A surface crowded with lysine and arginine poses an awkward problem for a binder. The charged tips invite salt bridges, but they are mobile and already well served by water, while the hydrocarbon stems beneath them call for nonpolar company. The site considered here, on a NADAR domain-containing protein, combined such a basic helical stretch with a loop of isoleucine and proline and a nearby pair of histidines.

The target sequence was: MQFRQQYAFLSNFYTCRIKIGALVFTNAEAAFQAQKNPDYAHHFVNLTGSQAKKLGRKIPIDPHEWNQRRNQVMLNVIRAKFSQNPNLAKRLSQVDAPIAEENTWGDTYWGKCRGKGYNHLGKILEQVKAELAN

The starting binder was an antibody Fv: VH: EVQLQESGTELVKPGASVKISCKASGYNFTDLDMHWVKQRPEQGLEWIGYIDPEDGDAKYNEKFKVKATLTADQSSSTAYMQLNSLTSEDSAVYFCKRDFDRYVDAEYWGQGTTLTVSS VL: DIELTQSPSSLSASLGGKVTITCKASQDVDGVLGWYQHKPGKGPRLLIHYTKNLLPGIPSRFRGSGSGRDYSFSISNLEGGDIATYYCLQEYTLGTFGGGTKLEIK

This is the structural model for those sequences.
């Protein structure tokens, strides 16, 4: 599915309040990118998803260390998004179709492009959806 | 391979305008901001501004807010800088620069556009 | 705009020696400061990003440090290839270059 219209709330770019530690972000992308390096996390609090993605490409990281933890970080951010926004949690529980982020920008790690990709974000959303049902 | 190809040397008269181009290839043009830098031998490097090619949002150093206008065309993967009301102080080399990307640990510079303002 | 005061404006040093260049910002730039090398006839080359992070291929004899408004850049074991002009750049806000430091080696 594409994360637009009735599914737009599944996008990391969707505007919603997400608190991680002492910082409050305006979308999941900013919350996620901020975790790359705690010394610069406060730079993400007023950013849109697009701005956060671009800043996240510039800040200092150890790429190997980040690659090892990025899935767990995304899971934690998505848990926070839906646990802190009950209206979004209800909408997630009502999704009847398998969750996959179909995209045109070539992200095959978090989503799918032209039917190909690991779809790790979709899998994390399914996991959080299942957690909410219990 | 990432490349930034700027327009060639420009000779213009005082009071005129010029539009310098920077054609990007080898990456997704909208992924990273495009910066512009002025170089004069005795004044060193001056940062002019940047543009986000995704939405066209541009930011300028105060000195250049009136002098320069930055635009981007996604369909041609080309950034532009227009310089207005040219004077001899505008004679310089102008670089476009793609923003730093941690995942390749690099930024990329155009070859420079030499602008000469002379009567 | 944030102003960067770079000192000294010129340096002369011996092969194998060490030099230090400072950059003082008019405001706190929170570590978002880089260092460039610029040689005649070539475009600028980024050496250090975010205060202290060396780019690939830059030897560890180049070092950056600092915080807040006060930043330093040093080159140890100077080589002839280090003859250049060096600039600091802050990008915490809209970008600003320092005035530059010309390095000569005797």
């Amino acid at each position: 599915m594409q994360f637009r219209q009735q599914y737009a709330f599944l996008s990391n770019f969707y505007t919603c309040r997400i608190k991680i530690g002492a910082l409050v972000f305006t979308n999941a992308e900013a919350a996620f990118q901020a975790q790359k390096n705690p010394d610069y996390a406060h730079h993400f609090v007023n950013l849109t998803g697009s701005q956060a993605k671009k800043l996240g490409r510039k800040i200092p990281i150890d790429p190997h260390e980040w690659n090892q933890r990025r899935n767990q970080v995304m899971l934690n951010v998505i848990r926070a998004k839906f646990s802190q926004n009950p209206n979004l949690a209800k909408r997630l529980s009502q999704v009847d179709a398998p969750i996959a982020e179909e995209n045109t920008w070539g992200d095959t790690y978090w989503g799918k492009c032209r039917g190909k990709g690991y779809n790790h974000l979709g899998k994390i959303l399914e996991q959080v959806k299942a957690e909410l049902a219990n | 391979e990432v490349q930034l190809q700027e327009s060639g040397t420009e000779l213009v008269k005082p009071g005129a305008s010029v539009k310098i181009s920077c054609k990007a290839s080898g990456y997704n043009f909208t992924d990273l901001d495009m910066h512009w830098v002025k170089q004069r031998p005795e004044q060193g490097l001056e940062w002019i501004g940047y543009i986000d090619p995704e939405d066209g949002d541009a930011k300028y150093n105060e000195k250049f807010k009136v002098k320069a206008t930055l635009t981007a065309d996604q369909s041609s993967s080309t950034a532009y800088m227009q310089l207005n009301s040219l004077t001899s102080e505008d004679s310089a080399v102008y670089f476009c620069k793609r923003d730093f990307d941690r995942y390749v640990d690099a930024e990329y510079w155009g070859q420079g556009t030499t602008l000469t303002v002379s009567s | 705009d944030i102003e960067l005061t770079q000192s000294p404006s010129s340096l002369s040093a011996s092969l194998g020696g060490k030099v230090t260049i400072t950059c003082k910002a008019s405001q706190d730039v929170d570590g978002v400061l880089g260092w460039y090398q610029h040689k005649p006839g070539k475009g600028p080359r980024l050496l250090i990003h975010y205060t202290k992070n060396l780019l690939p291929g830059i030897p560890s004899r180049f070092r950056g440090s600092g915080s807040g408004r006060d930043y330093s850049f040093s080159i140890s074991n100077l080589e002839g290839g280090d003859i250049a002009t060096y600039y600091c750049l802050q990008e915490y806000t809209l970008g600003t270059f320092g005035g530059g430091t010309k390095l000569e080696i005797k």

Every structure and binding effect described here was inferred by computation, not observed in an experiment. Numbering runs sequentially along each chain and follows no antibody scheme. Binder residues are marked heavy or light, and all others belong to the target. Each mutant was compared with its parent, the best design up to that point.

The first mutant changed heavy tyrosine 103 to methionine, in CDR-H3. The tyrosine had hydrogen-bonded to the target's Lys36 and rested against Arg57 and Ile61. The predicted binding verdict was favorable, and the mutant became the parent. Methionine only grazed Arg57 and Ile61, but neighboring heavy Arg102 gained a hydrogen bond to the Lys58 backbone and contact with Pro60. A slimmer, more flexible side chain may have let the loop settle better.

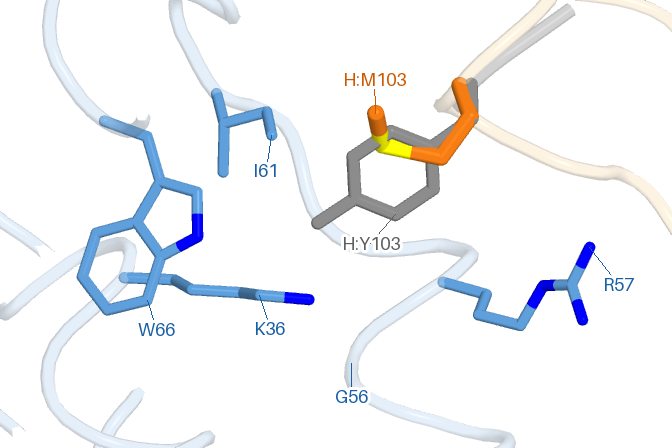
Heavy tyrosine 103 to methionine, with the old side chain gray, the new one orange, and target residues including Lys36, Arg57 and Ile61 blue. In every panel, a dashed line is a polar contact in that particular model; the text counts only contacts that most of the models share.

The next combined heavy leucine 32 to arginine with light glycine 31 to leucine, each in its chain's first CDR. The original leucine lay against Arg57, and the glycine brushed Tyr40. These swaps were expected to make binding far weaker, and the parent stood. No reliable pose emerged. Repulsion from Arg57 and crowding near Tyr40 were both plausible causes.

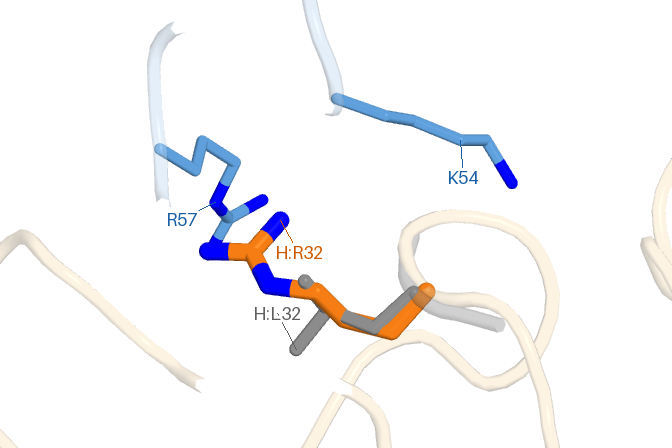
Heavy leucine 32 to arginine, laid onto the parent's pose beside target Lys54 and Arg57.

Heavy methionine 103 to tyrosine, a reversion at the position grazing Arg57 and Ile61, was paired with light tyrosine 92 to phenylalanine, where CDR-L3 met His43. Introducing them lowered predicted affinity sharply, and neither was kept. The phenylalanine still met His43, while the restored tyrosine bonded to Lys36 and packed broadly, reaching Trp66. However, heavy Arg102 lost its hydrogen bonds to the Lys58 and Ile59 backbone, and heavy Asp31 its salt bridge to Arg57. The bulky ring seemed to gain contacts at its neighbors' expense, although the missing light-chain hydroxyl could also have mattered.

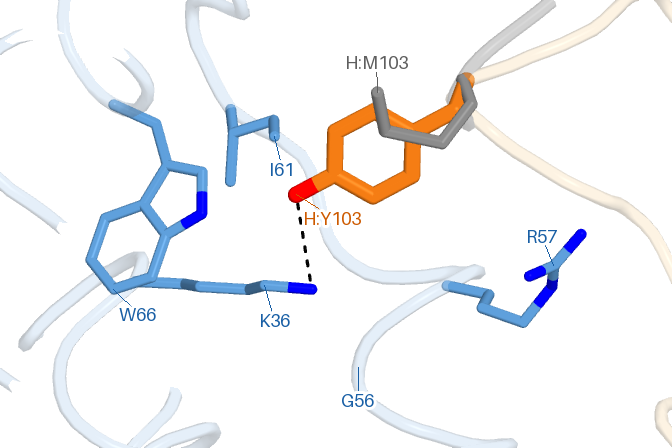
Heavy methionine 103 to tyrosine, among target Lys36, Arg57, Ile61 and Trp66.

Another mutant carried heavy aspartate 101 to proline and light glycine 31 to tyrosine. The aspartate, in CDR-H3, had formed a salt bridge with Arg57, and the glycine sat at the edge of Tyr40. The computed verdict was strongly unfavorable, leaving the parent in place. The complex could not be modelled with confidence. Proline may have distorted the heavy loop, or tyrosine may have needed more room than glycine left.

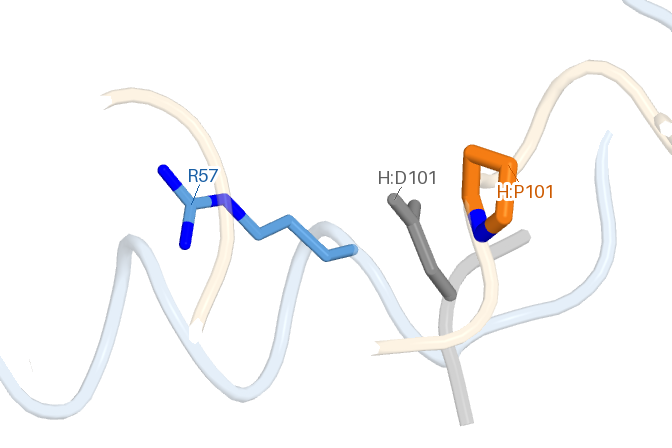
Heavy aspartate 101 to proline, beside target Arg57.

In CDR-H2, heavy proline 53 to isoleucine accompanied heavy glutamate 54 to tryptophan. The old residues made only glancing contact with Lys54 and Ser50, respectively. Adding these swaps was predicted to weaken binding greatly, and they were dropped. The binder's placement became uncertain. Losing the proline or adding so much bulk might have disturbed adjacent heavy Asp52, a salt-bridge partner of Lys54.

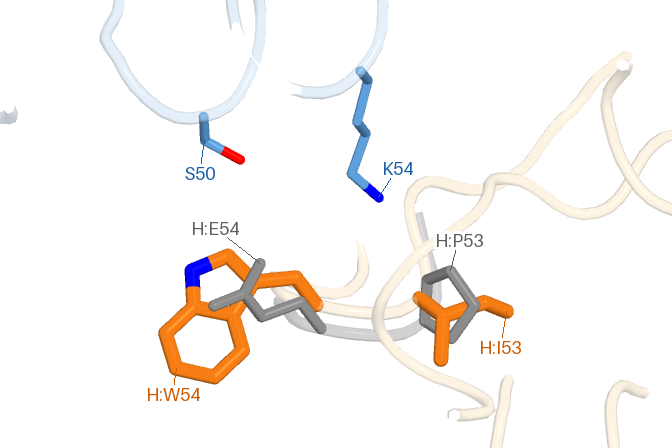
Heavy proline 53 to isoleucine and glutamate 54 to tryptophan, laid onto the parent's pose near target Ser50 and Lys54.

Light asparagine 53 to tyrosine altered a CDR-L2 residue that leaned on Pro60. The swap left modelled affinity about where it was, and the parent was retained. Tyrosine also leaned on Pro60, and heavy Asp52 gained packing against Lys54. This position apparently had room for a ring but little use for one.

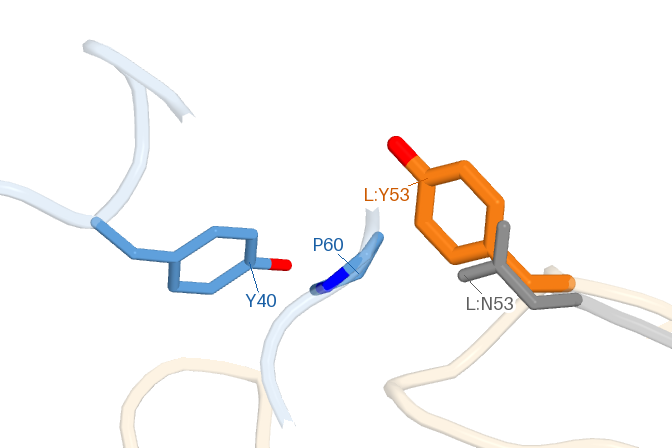
Light asparagine 53 to tyrosine, near target Tyr40 and Pro60.

Heavy leucine 32 to glutamine came with light tyrosine 50 to leucine. The heavy residue had contacted Arg57, while the CDR-L2 tyrosine spread across Tyr40, Lys58, Ile59 and Pro60. For this pair the predicted verdict was heavily unfavorable, and both were discarded. No dependable arrangement was found. Leucine probably could not cover the ring's footprint, and polar glutamine may have suited the stem of Arg57 poorly.

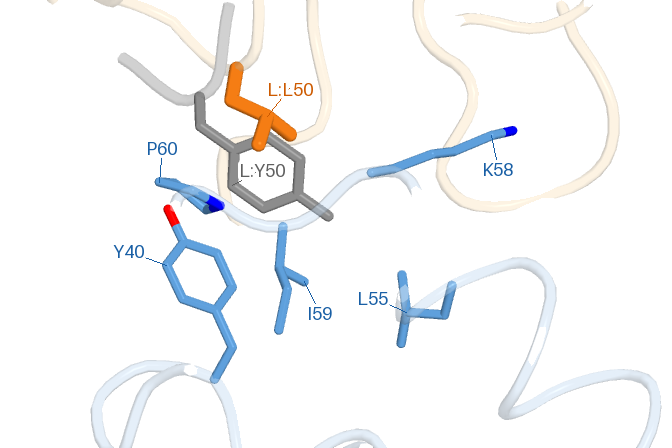
Light tyrosine 50 to leucine, facing target Tyr40, Lys58, Ile59 and Pro60.

Heavy aspartate 101 to glutamate lengthened a salt-bridge partner of Arg57 by one methylene group. This swap was expected to make binding much weaker and was not adopted. The bridge survived, and heavy Asp31 and heavy Phe100 even gained packing. Yet heavy Arg102 again lost its bonds to the Lys58 and Ile59 backbone, and light Asp30 lost packing on His43. Accommodating the longer acid likely shifted the loop, suggesting that backbone recognition mattered more than preserving a charge pair.

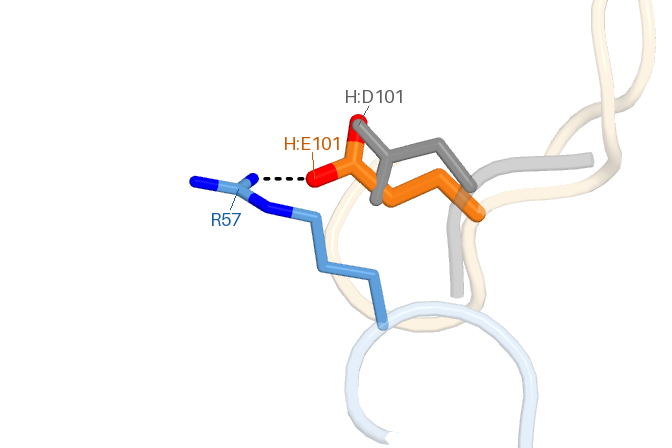
Heavy aspartate 101 to glutamate, beside target Arg57.

Light glycine 31 to alanine was joined by light histidine 49 to asparagine. The glycine skimmed Tyr40, and the histidine, a framework residue, lay against Lys58. Introducing both cut computed affinity steeply, so the parent remained. With no trustworthy pose, the contacts offered no explanation, though the shorter asparagine might have fallen short of Lys58.

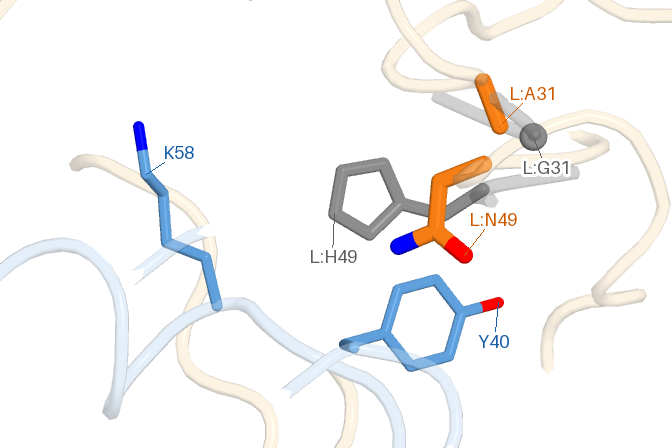
Light glycine 31 to alanine and histidine 49 to asparagine, with target Tyr40 and Lys58.

In CDR-H1, heavy aspartate 31 to lysine was combined with heavy leucine 32 to phenylalanine. Both old residues engaged Arg57, the first by a salt bridge and the second by packing. The modelled verdict was favorable, and both swaps entered the parent. The lysine packed against Arg57 and hydrogen-bonded to it through its own backbone, while the phenylalanine also lay against it. Heavy Asp33 and heavy Phe100 gained packing on Lys54 and Lys58, respectively. Arg57 lost its bridges to both heavy Asp31 and heavy Asp101, so snug enclosure seemed able to outweigh charge pairing there. Neither swap could be credited alone.

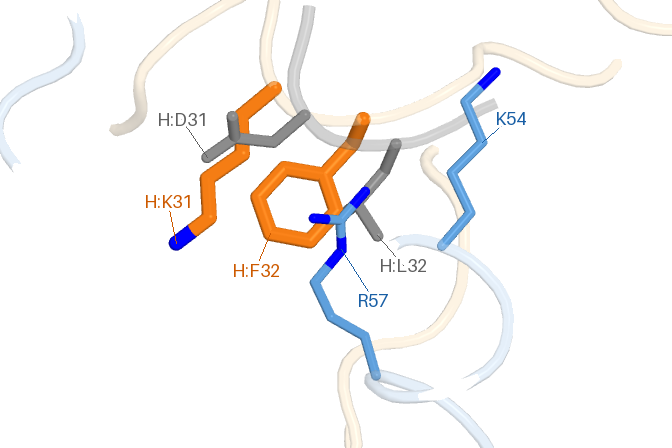
Heavy aspartate 31 to lysine and leucine 32 to phenylalanine, with target Lys54 and Arg57.

Heavy aspartate 33 to glutamate was then tried with light glycine 31 to tyrosine. The aspartate had packed against Lys54 and paired with its charge, while the glycine scarcely reached Tyr40. Together the swaps were predicted to make binding far weaker, and they were set aside. The pose was unresolved. The longer acid may have overshot Lys54, but the tyrosine had appeared in an earlier poor mutant and was equally suspect.

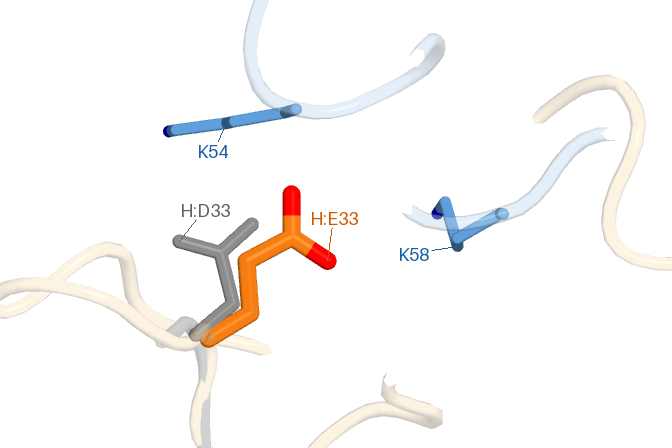
Heavy aspartate 33 to glutamate, laid onto the parent's pose near target Lys54 and Lys58.

Light valine 32 to leucine and light tyrosine 92 to arginine both bordered His43, which the valine brushed and the tyrosine pressed against. Introducing them lowered expected affinity greatly, and the parent was unchanged. No convincing complex formed in the model. Trading an aromatic face for a cation near a basic site could have been costly, as could the extra bulk of leucine.

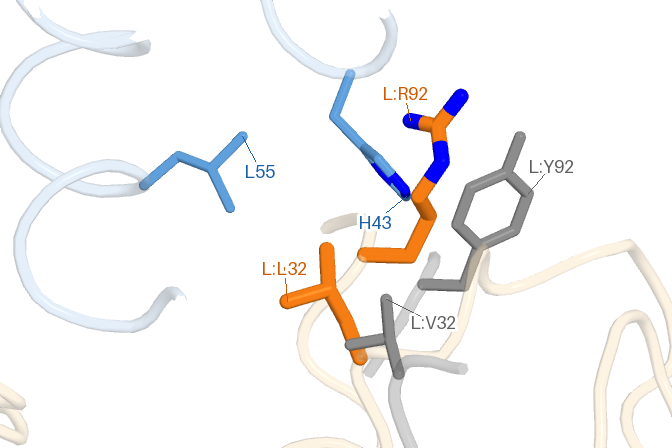
Light valine 32 to leucine and tyrosine 92 to arginine, near target His43 and Leu55.

Within CDR-L1, light aspartate 30 to threonine accompanied light glycine 31 to alanine. The aspartate had hydrogen-bonded to His42 and His43, next to the glycine's faint contact with Tyr40. The computed verdict was decidedly unfavorable, and neither swap was retained. The binder had no well-defined position. Threonine may have failed to hold the histidines, or even a methyl group may have strained a loop shaped around glycine.

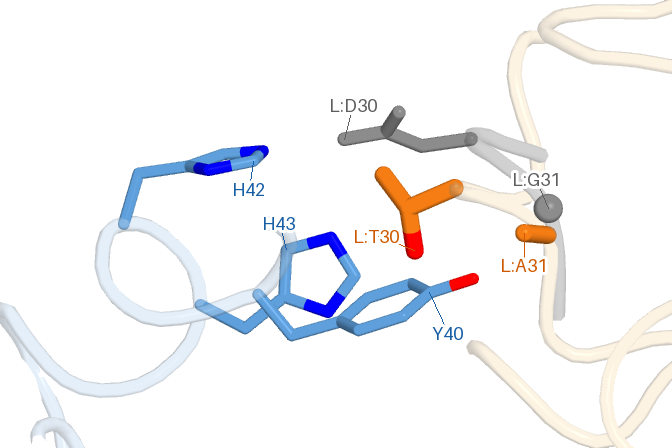
Light aspartate 30 to threonine and glycine 31 to alanine, laid onto the parent's pose by target Tyr40, His42 and His43.

Back in CDR-H3, heavy arginine 102 to serine was paired with heavy aspartate 105 to glutamine. The arginine had bonded to the backbone of Arg57, Lys58 and Ile59 and packed along Lys58 to Pro60, whereas the aspartate had no lasting contact. These swaps were expected to make binding tighter, and the mutant became the parent. Serine kept the main-chain bond to Arg57, made hydrogen bonds to the Arg57 and Ile59 backbone, and nestled against Lys58 and Ile61. Glutamine bonded to the Ile61 backbone and touched Pro63, and light His49 gained a bond to the Lys58 backbone. The pair apparently extended backbone recognition enough to offset heavy Lys31 now lying near the like charge of Arg57.

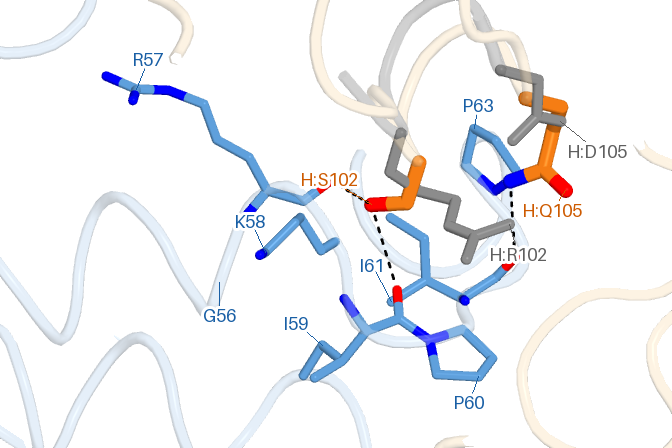
Heavy arginine 102 to serine and aspartate 105 to glutamine, along target Gly56 to Ile61 and Pro63.

Heavy serine 102 to arginine, a reversion at that backbone-binding position, was combined with light tyrosine 50 to phenylalanine, where the ring covered Tyr40, Ile59 and Pro60. Introducing them reduced predicted affinity severely, and the parent stood. No pose could be assigned with assurance. Arginine had been accommodated earlier, so it may have fitted poorly beside heavy Gln105, or the tyrosine hydroxyl may have mattered in a way its contacts did not reveal.

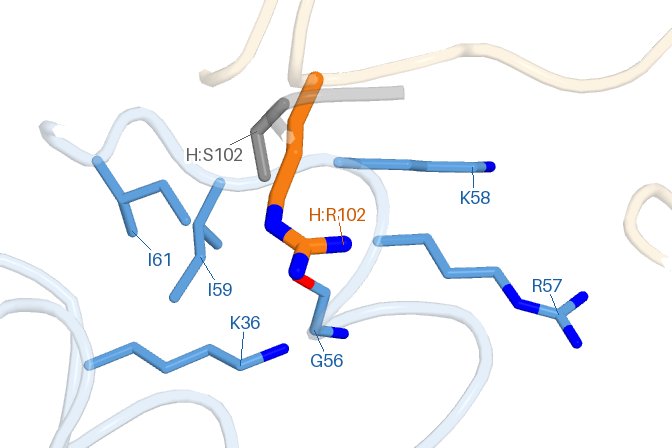
Heavy serine 102 to arginine, near target Arg57, Lys58, Ile59 and Ile61.

The best design thus carried Lys31, Phe32, Ser102, Met103 and Gln105 in the heavy chain, with the light chain unchanged. It was predicted to bind far better than the start, through a confidently modelled interface.

Its sequence was: VH: EVQLQESGTELVKPGASVKISCKASGYNFTKFDMHWVKQRPEQGLEWIGYIDPEDGDAKYNEKFKVKATLTADQSSSTAYMQLNSLTSEDSAVYFCKRDFDSMVQAEYWGQGTTLTVSS VL: DIELTQSPSSLSASLGGKVTITCKASQDVDGVLGWYQHKPGKGPRLLIHYTKNLLPGIPSRFRGSGSGRDYSFSISNLEGGDIATYYCLQEYTLGTFGGGTKLEIK

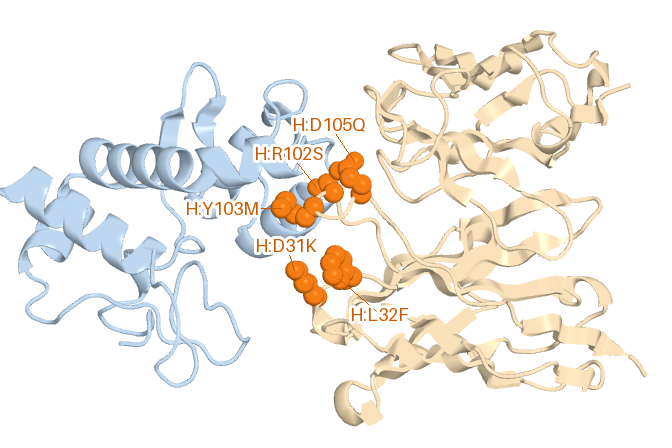
The final complex, with the target pale blue, the binder pale orange, and side chains that differ from the start as orange spheres.

The predictions favored treating the target's basic residues individually. Lys54 took short acids at heavy Asp33 and heavy Asp52, and Lys58 took heavy Asp99 with packing from heavy Phe100. Arg57 was better served by packing from heavy Lys31 and heavy Phe32, together with backbone hydrogen bonds. Along the target's main chain from Arg57 to Ile61, the preferred partners were polar heavy Ser102, heavy Gln105 and light His49, with flexible heavy Met103 against Ile61 and Pro63. Aromatic light Tyr50 and light Tyr92 covered the flank, where light Asp30 held the histidines and light position 53 accepted an amide or a ring.

The predictions argued against tyrosine at heavy 103 and glutamate at heavy 101, both associated with poorer backbone bonding by CDR-H3. They also counseled leaving light Gly31, those two light tyrosines and the CDR-H2 turn alone, though less firmly, because each had been changed only alongside another swap.